Side-chain requirements for an antibody against a clostridial CdiA-CT RNase A domain

A protein surface crowded with charged side chains is a difficult one to bind, because each polar group that is buried gives up water and needs a partner in return. The site examined here, on a CdiA-CT RNase A domain-containing protein from Clostridium, mixed arginines, histidines and carboxylates with nonpolar residues across helices, loops and strands. The binder was an antibody Fv.

Target sequence: MENKVQGNENEGTAEAVNILKNVGDDILDVMESSGGHTLDRHVGKSKEYLIERTKKLKGKGATTYISKETATKSVKDVLSKNSNDIVEWLNNSTDARLTIKTEHSFDVGSGVLKNTDTLAEGLRKTVTAIERTNDNELGFRIITSYPVFN

Starting design: VH: EVQLVESGPALVKPTQTLTLTCSFSGFDVDLEFNYISWIRQPPGKALEWLALIDLSEGSKYITYSSSLKTRLTISKDTSKSQVVLTMTNMDPVDTATYYCARQGLDEGILAWYLDLWGRGTLVTVSS VL: QPVLTQPPSASGTPGQRVTISCSGSSSDSRSYDVSWYQQVPGTAPKLLIYGNNQRPSGVPDRFSGSKSATSASLAISGLQSEDEADYYCAALDVSLGRRWVFGGGTKLTVL

All structures were predicted, and every gain or loss was computed from the modelled interface rather than measured. Numbering is sequential along each chain. Antibody residues are labelled heavy or light, and residues without a chain label belong to the target. Each round was built on, and compared with, the best design so far.

Round 1 made heavy Y61I in CDR-H2 and gave a large predicted loss. Isoleucine still lay against target Ser34 and Gly35, as tyrosine had, but light Arg98 lost its hold on Gly35 and heavy Asp30 lost a backbone hydrogen bond to Arg41. The flat ring may have supported the surrounding interface in a way that a branched side chain could not.

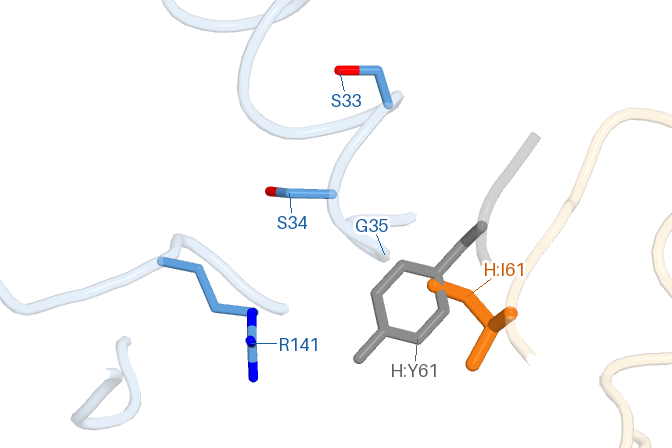
Heavy Y61I beside target Ser34, Gly35 and Arg141, with the old side chain gray, the new one orange and target residues blue. Only one of the repeated predictions is pictured each time, with dashes for its possible hydrogen bonds; the text counts only contacts that most of the models share.

In round 2, heavy E32D in CDR-H1 left predicted binding essentially unchanged. Both acids rested against target Lys56 and bonded to Arg41 through their backbone, so side-chain length appeared to matter little.

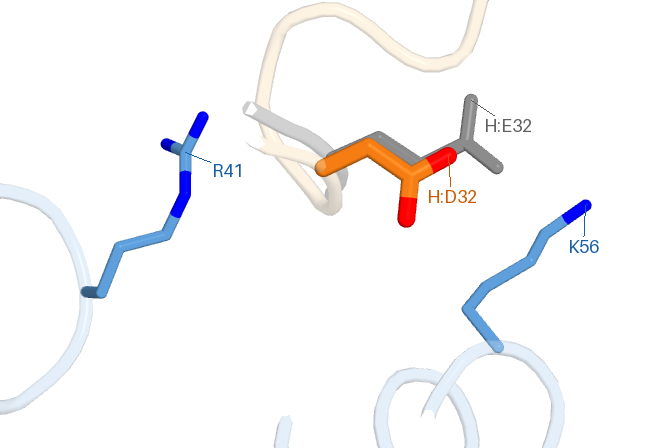
Heavy E32D with target Arg41 and Lys56.

Heavy Y35R, in round 3, produced a large predicted loss. The CDR-H1 tyrosine had lain against target His37, whereas the arginine variant could not be placed reliably on the target. A flexible cation was plausibly a poor substitute for a ring beside this histidine.

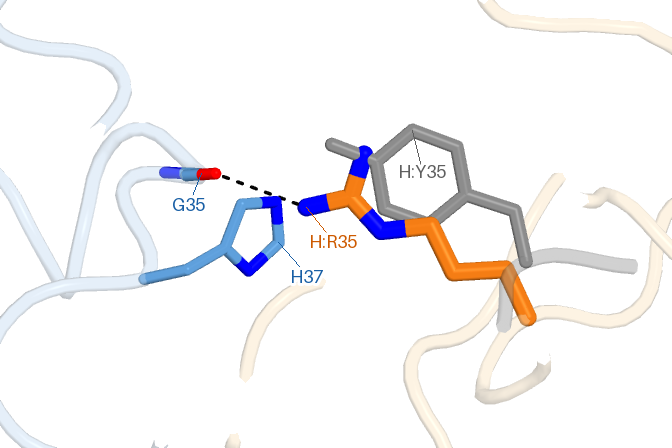
Heavy Y35R with target Gly35 and His37.

Round 4 introduced light S31N in CDR-L1, with no appreciable predicted change. Serine had only grazed the target loop from Thr94 to Ala96. Asparagine hydrogen-bonded to Thr94 and also contacted Asp95, but the closer fit brought no evident benefit.

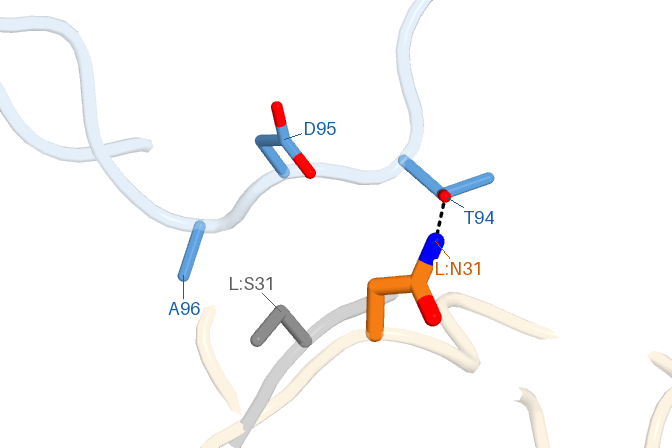
Light S31N with target Thr94, Asp95 and Ala96.

Light V94T in CDR-L3 gave a predicted gain in round 5. Threonine kept the contact that valine had made with target Glu131, and added a hydrogen bond to the backbone of Arg132 and a bond from its own backbone to Thr133. Exchanging a methyl for a hydroxyl probably satisfied a polar group while preserving shape. The mutation was carried forward.

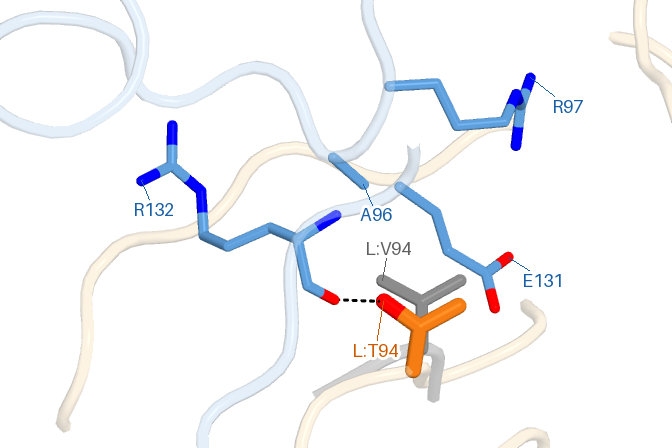
Light V94T with target Arg97, Glu131 and Arg132.

Round 6 combined heavy L31Q/Y35Q with light G97W, and the predicted loss was large. Heavy Leu31 had covered target Tyr49, Glu52, Arg53 and Lys56, heavy Tyr35 had bonded to His37, and the backbone of light Gly97 had bonded to Asp135. The variant yielded no dependable complex, and the damage could not be assigned to any one mutation.

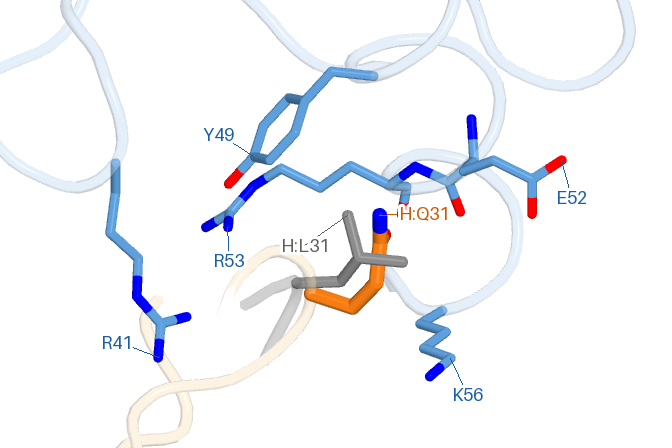
Heavy L31Q with target Tyr49, Glu52, Arg53 and Lys56.

A predicted loss followed light T94V/R99Q in round 7. Restoring valine kept the contact with target Glu131 but removed the bonds to Arg132 and Thr133. Neither residue at light position 99 engaged the target consistently, so the missing hydroxyl was the likelier cause, in agreement with round 5.

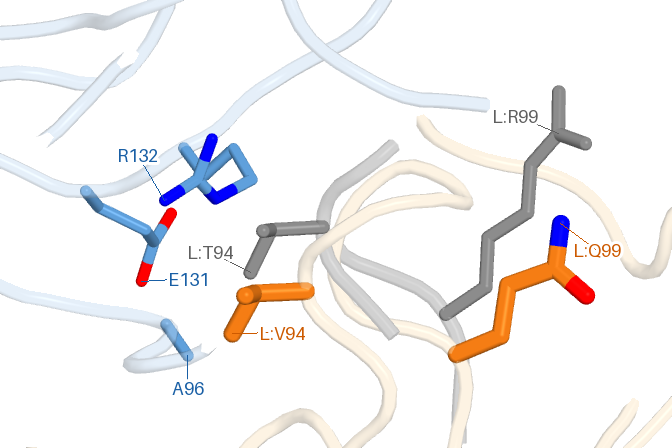
Light T94V/R99Q with target Ala96, Glu131 and Arg132.

In round 8, light S29E/S31I caused a large predicted loss. Light Ser29 had merely brushed target Thr94, but light Ser31 had by now paired its backbone with those of Thr94 and Ala96. Neither replacement held a steady contact, and heavy Tyr35 and heavy Glu107 lost their bonds to His37 and His42. This suggested a wider shift of the antibody, for which either mutation could have been responsible.

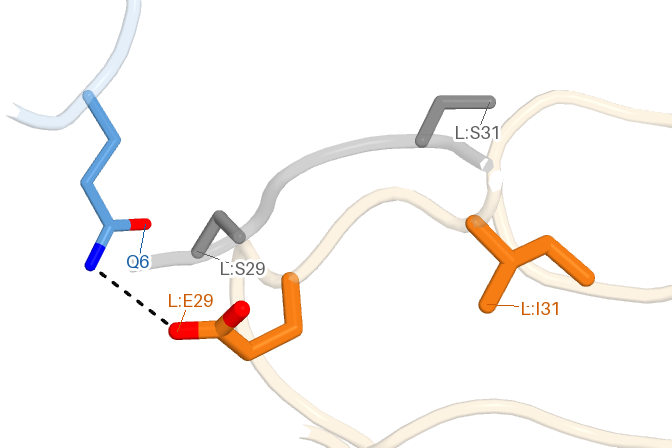
Light S29E/S31I with target Gln6, the old binder laid onto the new pose.

Heavy A111V in CDR-H3 was neutral in the round 9 prediction. Alanine had made no consistent contact, and valine only just reached target Arg97, apparently adding too little buried surface to matter.

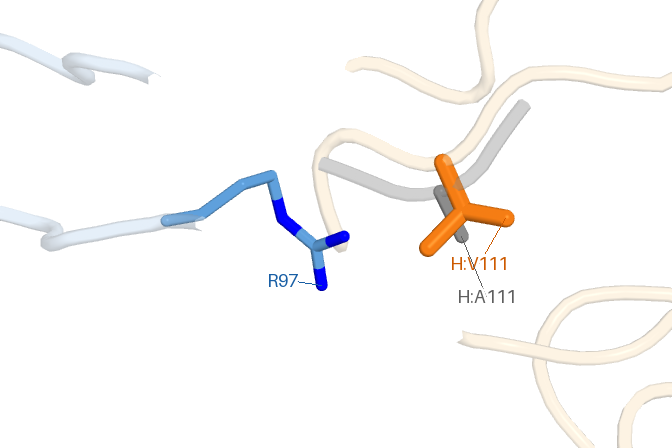
Heavy A111V with target Arg97.

Round 10 tested heavy L31Y/Y35K and returned a large predicted loss. The leucine on the target helix bearing Arg53 and the tyrosine at His37 were again replaced together, and no credible binding arrangement emerged. Round 3 had shown that changing heavy Tyr35 alone could do this, so tyrosine at heavy position 31 could not be judged separately.

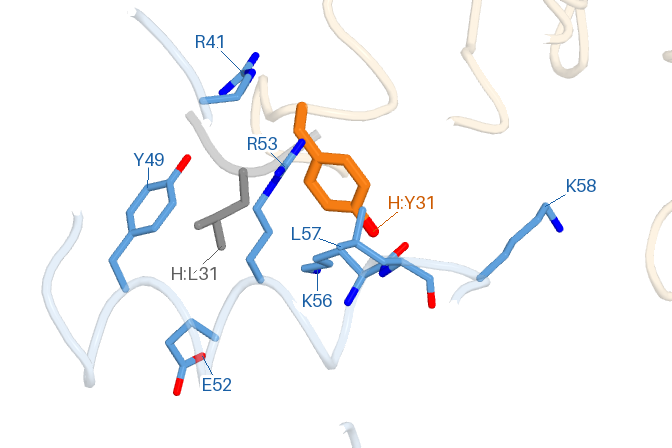
Heavy L31Y with target Tyr49, Glu52, Arg53 and Lys56, the variant laid onto the earlier design's pose.

Heavy E32G/L110F with light S31T yielded a predicted gain in round 11. In CDR-H3, heavy Leu110 had contacted target Arg97 and Ala129, whereas phenylalanine spread across Val127, Ala129, Thr144 and Tyr146 and kept the backbone bond to Arg97. Heavy Gly32 gave up the contact with Lys56, but its backbone bonded to His37 as well as Arg41. Light Thr31 lost the backbone pairing with Ala96, kept that with Thr94 and added a hydrogen bond there. The broad ring on a largely nonpolar strand surface was an attractive explanation, although it was not tested alone. All three mutations were retained.

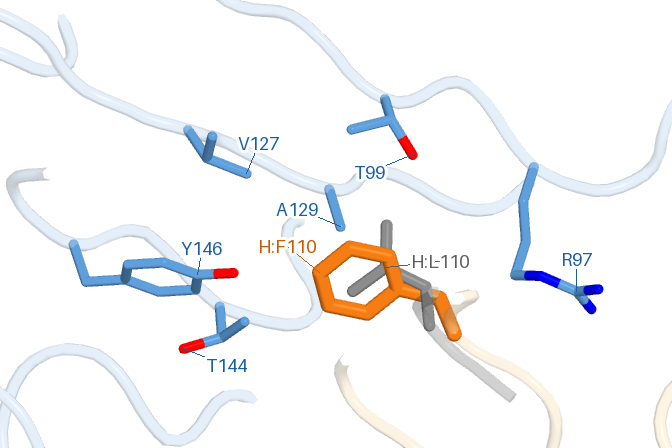
Heavy L110F with target Arg97, Val127, Ala129, Thr144 and Tyr146.

Round 12, heavy Y35K/I109V, ended in a predicted loss. Heavy Tyr35 had only skimmed target Gly35 in this background, and lysine formed a hydrogen bond to His37. Heavy Val109 made a backbone bond to Arg97, which isoleucine had scarcely reached. However, heavy Gly32 lost its bond to His37 and heavy Phe33 left Ile143. The new bonds evidently did not compensate, and the result fitted the earlier losses on replacing heavy Tyr35 without isolating that mutation.

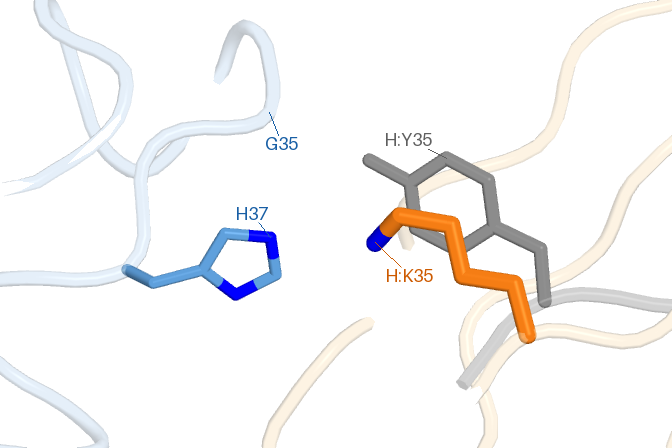
Heavy Y35K with target Gly35 and His37.

Predicted binding held level with heavy G32S and light T31A in round 13. Heavy Ser32 kept the backbone bond to target Arg41 but not that to His37. Light Ala31 lost the threonine's side-chain bond to Thr94 while preserving the backbone pairing. Both positions therefore seemed to act mainly through their backbones.

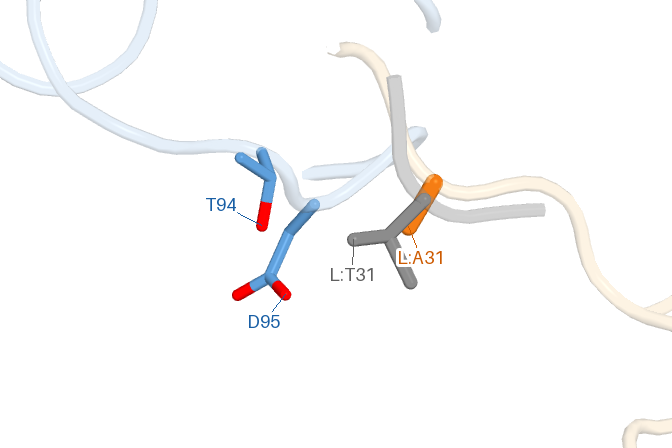
Light T31A with target Thr94 and Asp95.

Round 14 brought heavy L31I/D54A and no clear predicted change. Isoleucine lay against target Arg53 and Lys56 as leucine had. In CDR-H2, alanine gave up the aspartate's bond to His37, while heavy Tyr35 gained a bond to that histidine, perhaps making up for it.

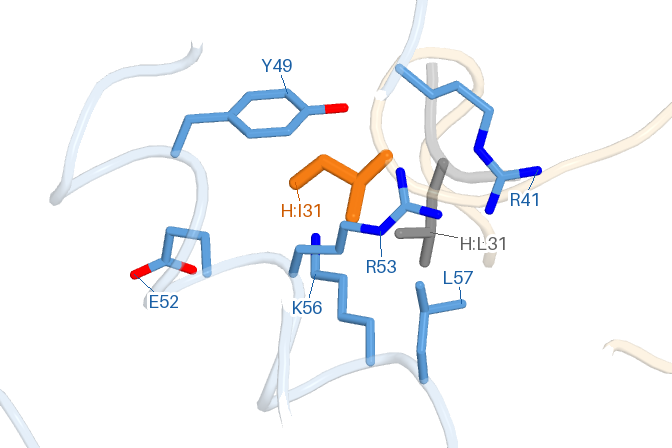
Heavy L31I with target Tyr49, Glu52, Arg53 and Lys56.

In round 15, heavy A111W with light D33V was also predicted to be neutral. Tryptophan reached target Ala96, Arg97 and Glu131, far more than alanine had touched, while valine replaced the CDR-L1 salt bridge to Arg97 with simple packing. Added surface may have offset the lost charge pair, or neither may have mattered much.

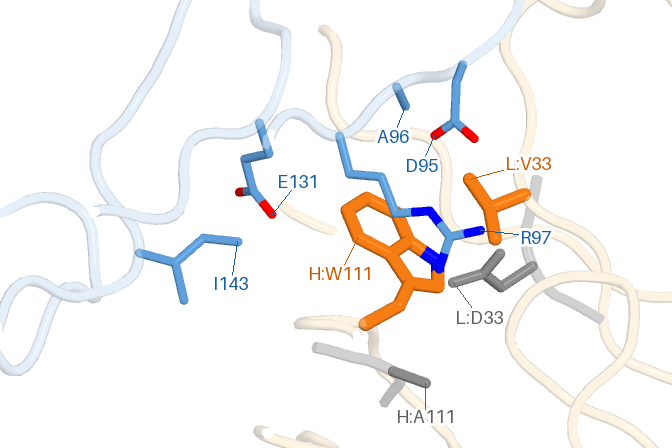
Heavy A111W and light D33V with target Ala96, Arg97 and Glu131.

Heavy F33M in CDR-H1 made little predicted difference in round 16. Phenylalanine had contacted target His37 and Ile143, and methionine contacted His37 and Arg41. A flexible nonpolar side chain apparently filled this space about as well as the ring.

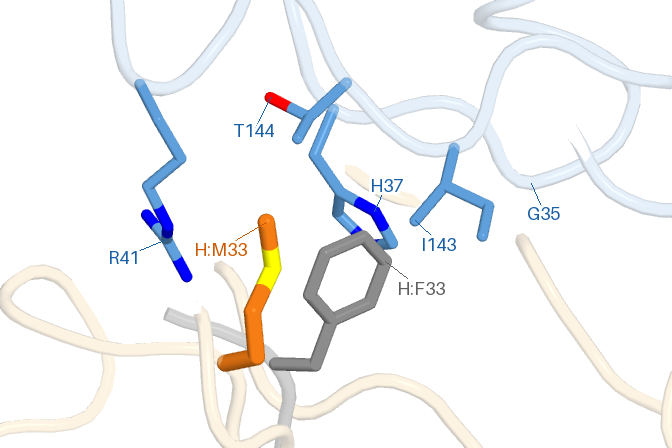
Heavy F33M with target His37, Arg41 and Ile143.

Round 17 paired heavy F33Y with light R30V and gave a predicted gain. Tyrosine stayed against target His37, exchanged Ile143 for Arg41, and formed hydrogen bonds to His42 and Arg53 that were unavailable to phenylalanine. In CDR-L1, light Arg30 had sat against the like-charged Arg132, whereas valine only brushed Thr94. The added hydroxyl and the relief of repulsion could each have helped, and both mutations were kept.

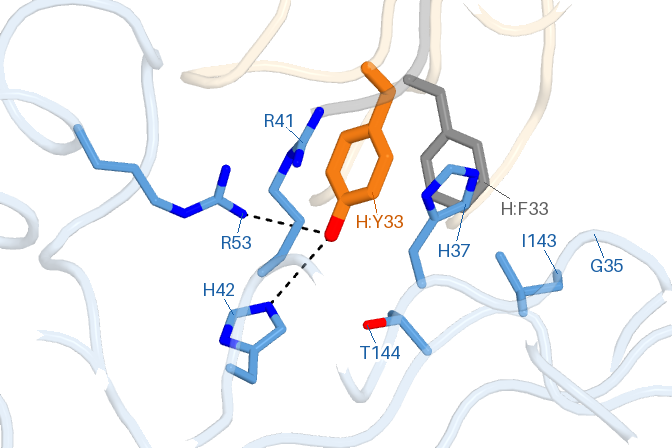
Heavy F33Y with target His37, Arg41, His42 and Arg53.

The round 17 design was the best overall. It carried heavy E32G/F33Y/L110F and light R30V/S31T/V94T, and showed a large predicted gain over the start with a confidently modelled interface.

Final design: VH: EVQLVESGPALVKPTQTLTLTCSFSGFDVDLGYNYISWIRQPPGKALEWLALIDLSEGSKYITYSSSLKTRLTISKDTSKSQVVLTMTNMDPVDTATYYCARQGLDEGIFAWYLDLWGRGTLVTVSS VL: QPVLTQPPSASGTPGQRVTISCSGSSSDSVTYDVSWYQQVPGTAPKLLIYGNNQRPSGVPDRFSGSKSATSASLAISGLQSEDEADYYCAALDTSLGRRWVFGGGTKLTVL

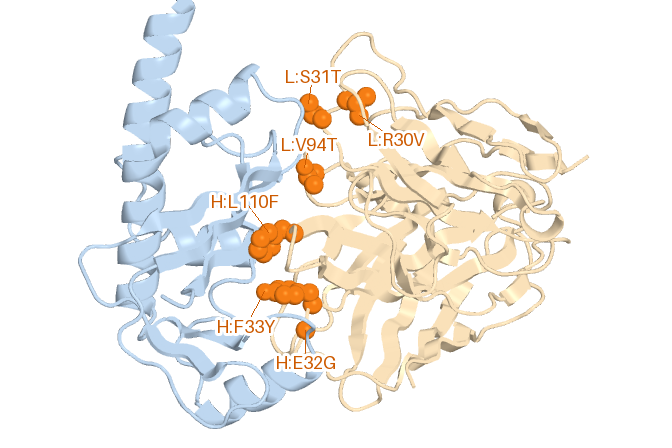
The whole final complex, with the target pale blue, the binder pale orange and side chains that differ from the start as orange spheres.

The predictions favored aromatic side chains over the target's histidines and strands: heavy Tyr35 at His37, heavy Tyr61 at Ser34 and Gly35, heavy Tyr33 reaching His42 and Arg53, and heavy Phe110 across Val127, Ala129 and Tyr146. The last two were supported only in combination with other mutations. The clearest single preference for a new residue was light Thr94, whose small hydroxyl-bearing side chain suited the backbone of Arg132. An aliphatic residue at heavy position 31 fitted against Arg53 and Lys56, and heavy Glu107 and light Arg98 supplied charge partners for Arg53 and Glu131, although these two were never varied. Heavy position 32 and light position 31 accepted several small or polar residues, with backbone bonds to Arg41 and Thr94 as a recurring feature. The predictions argued against replacing heavy Tyr35 with a cation or amide, exchanging heavy Tyr61 for isoleucine, combining light Glu29 with light Ile31 and, more tentatively, placing a positive charge beside target Arg132.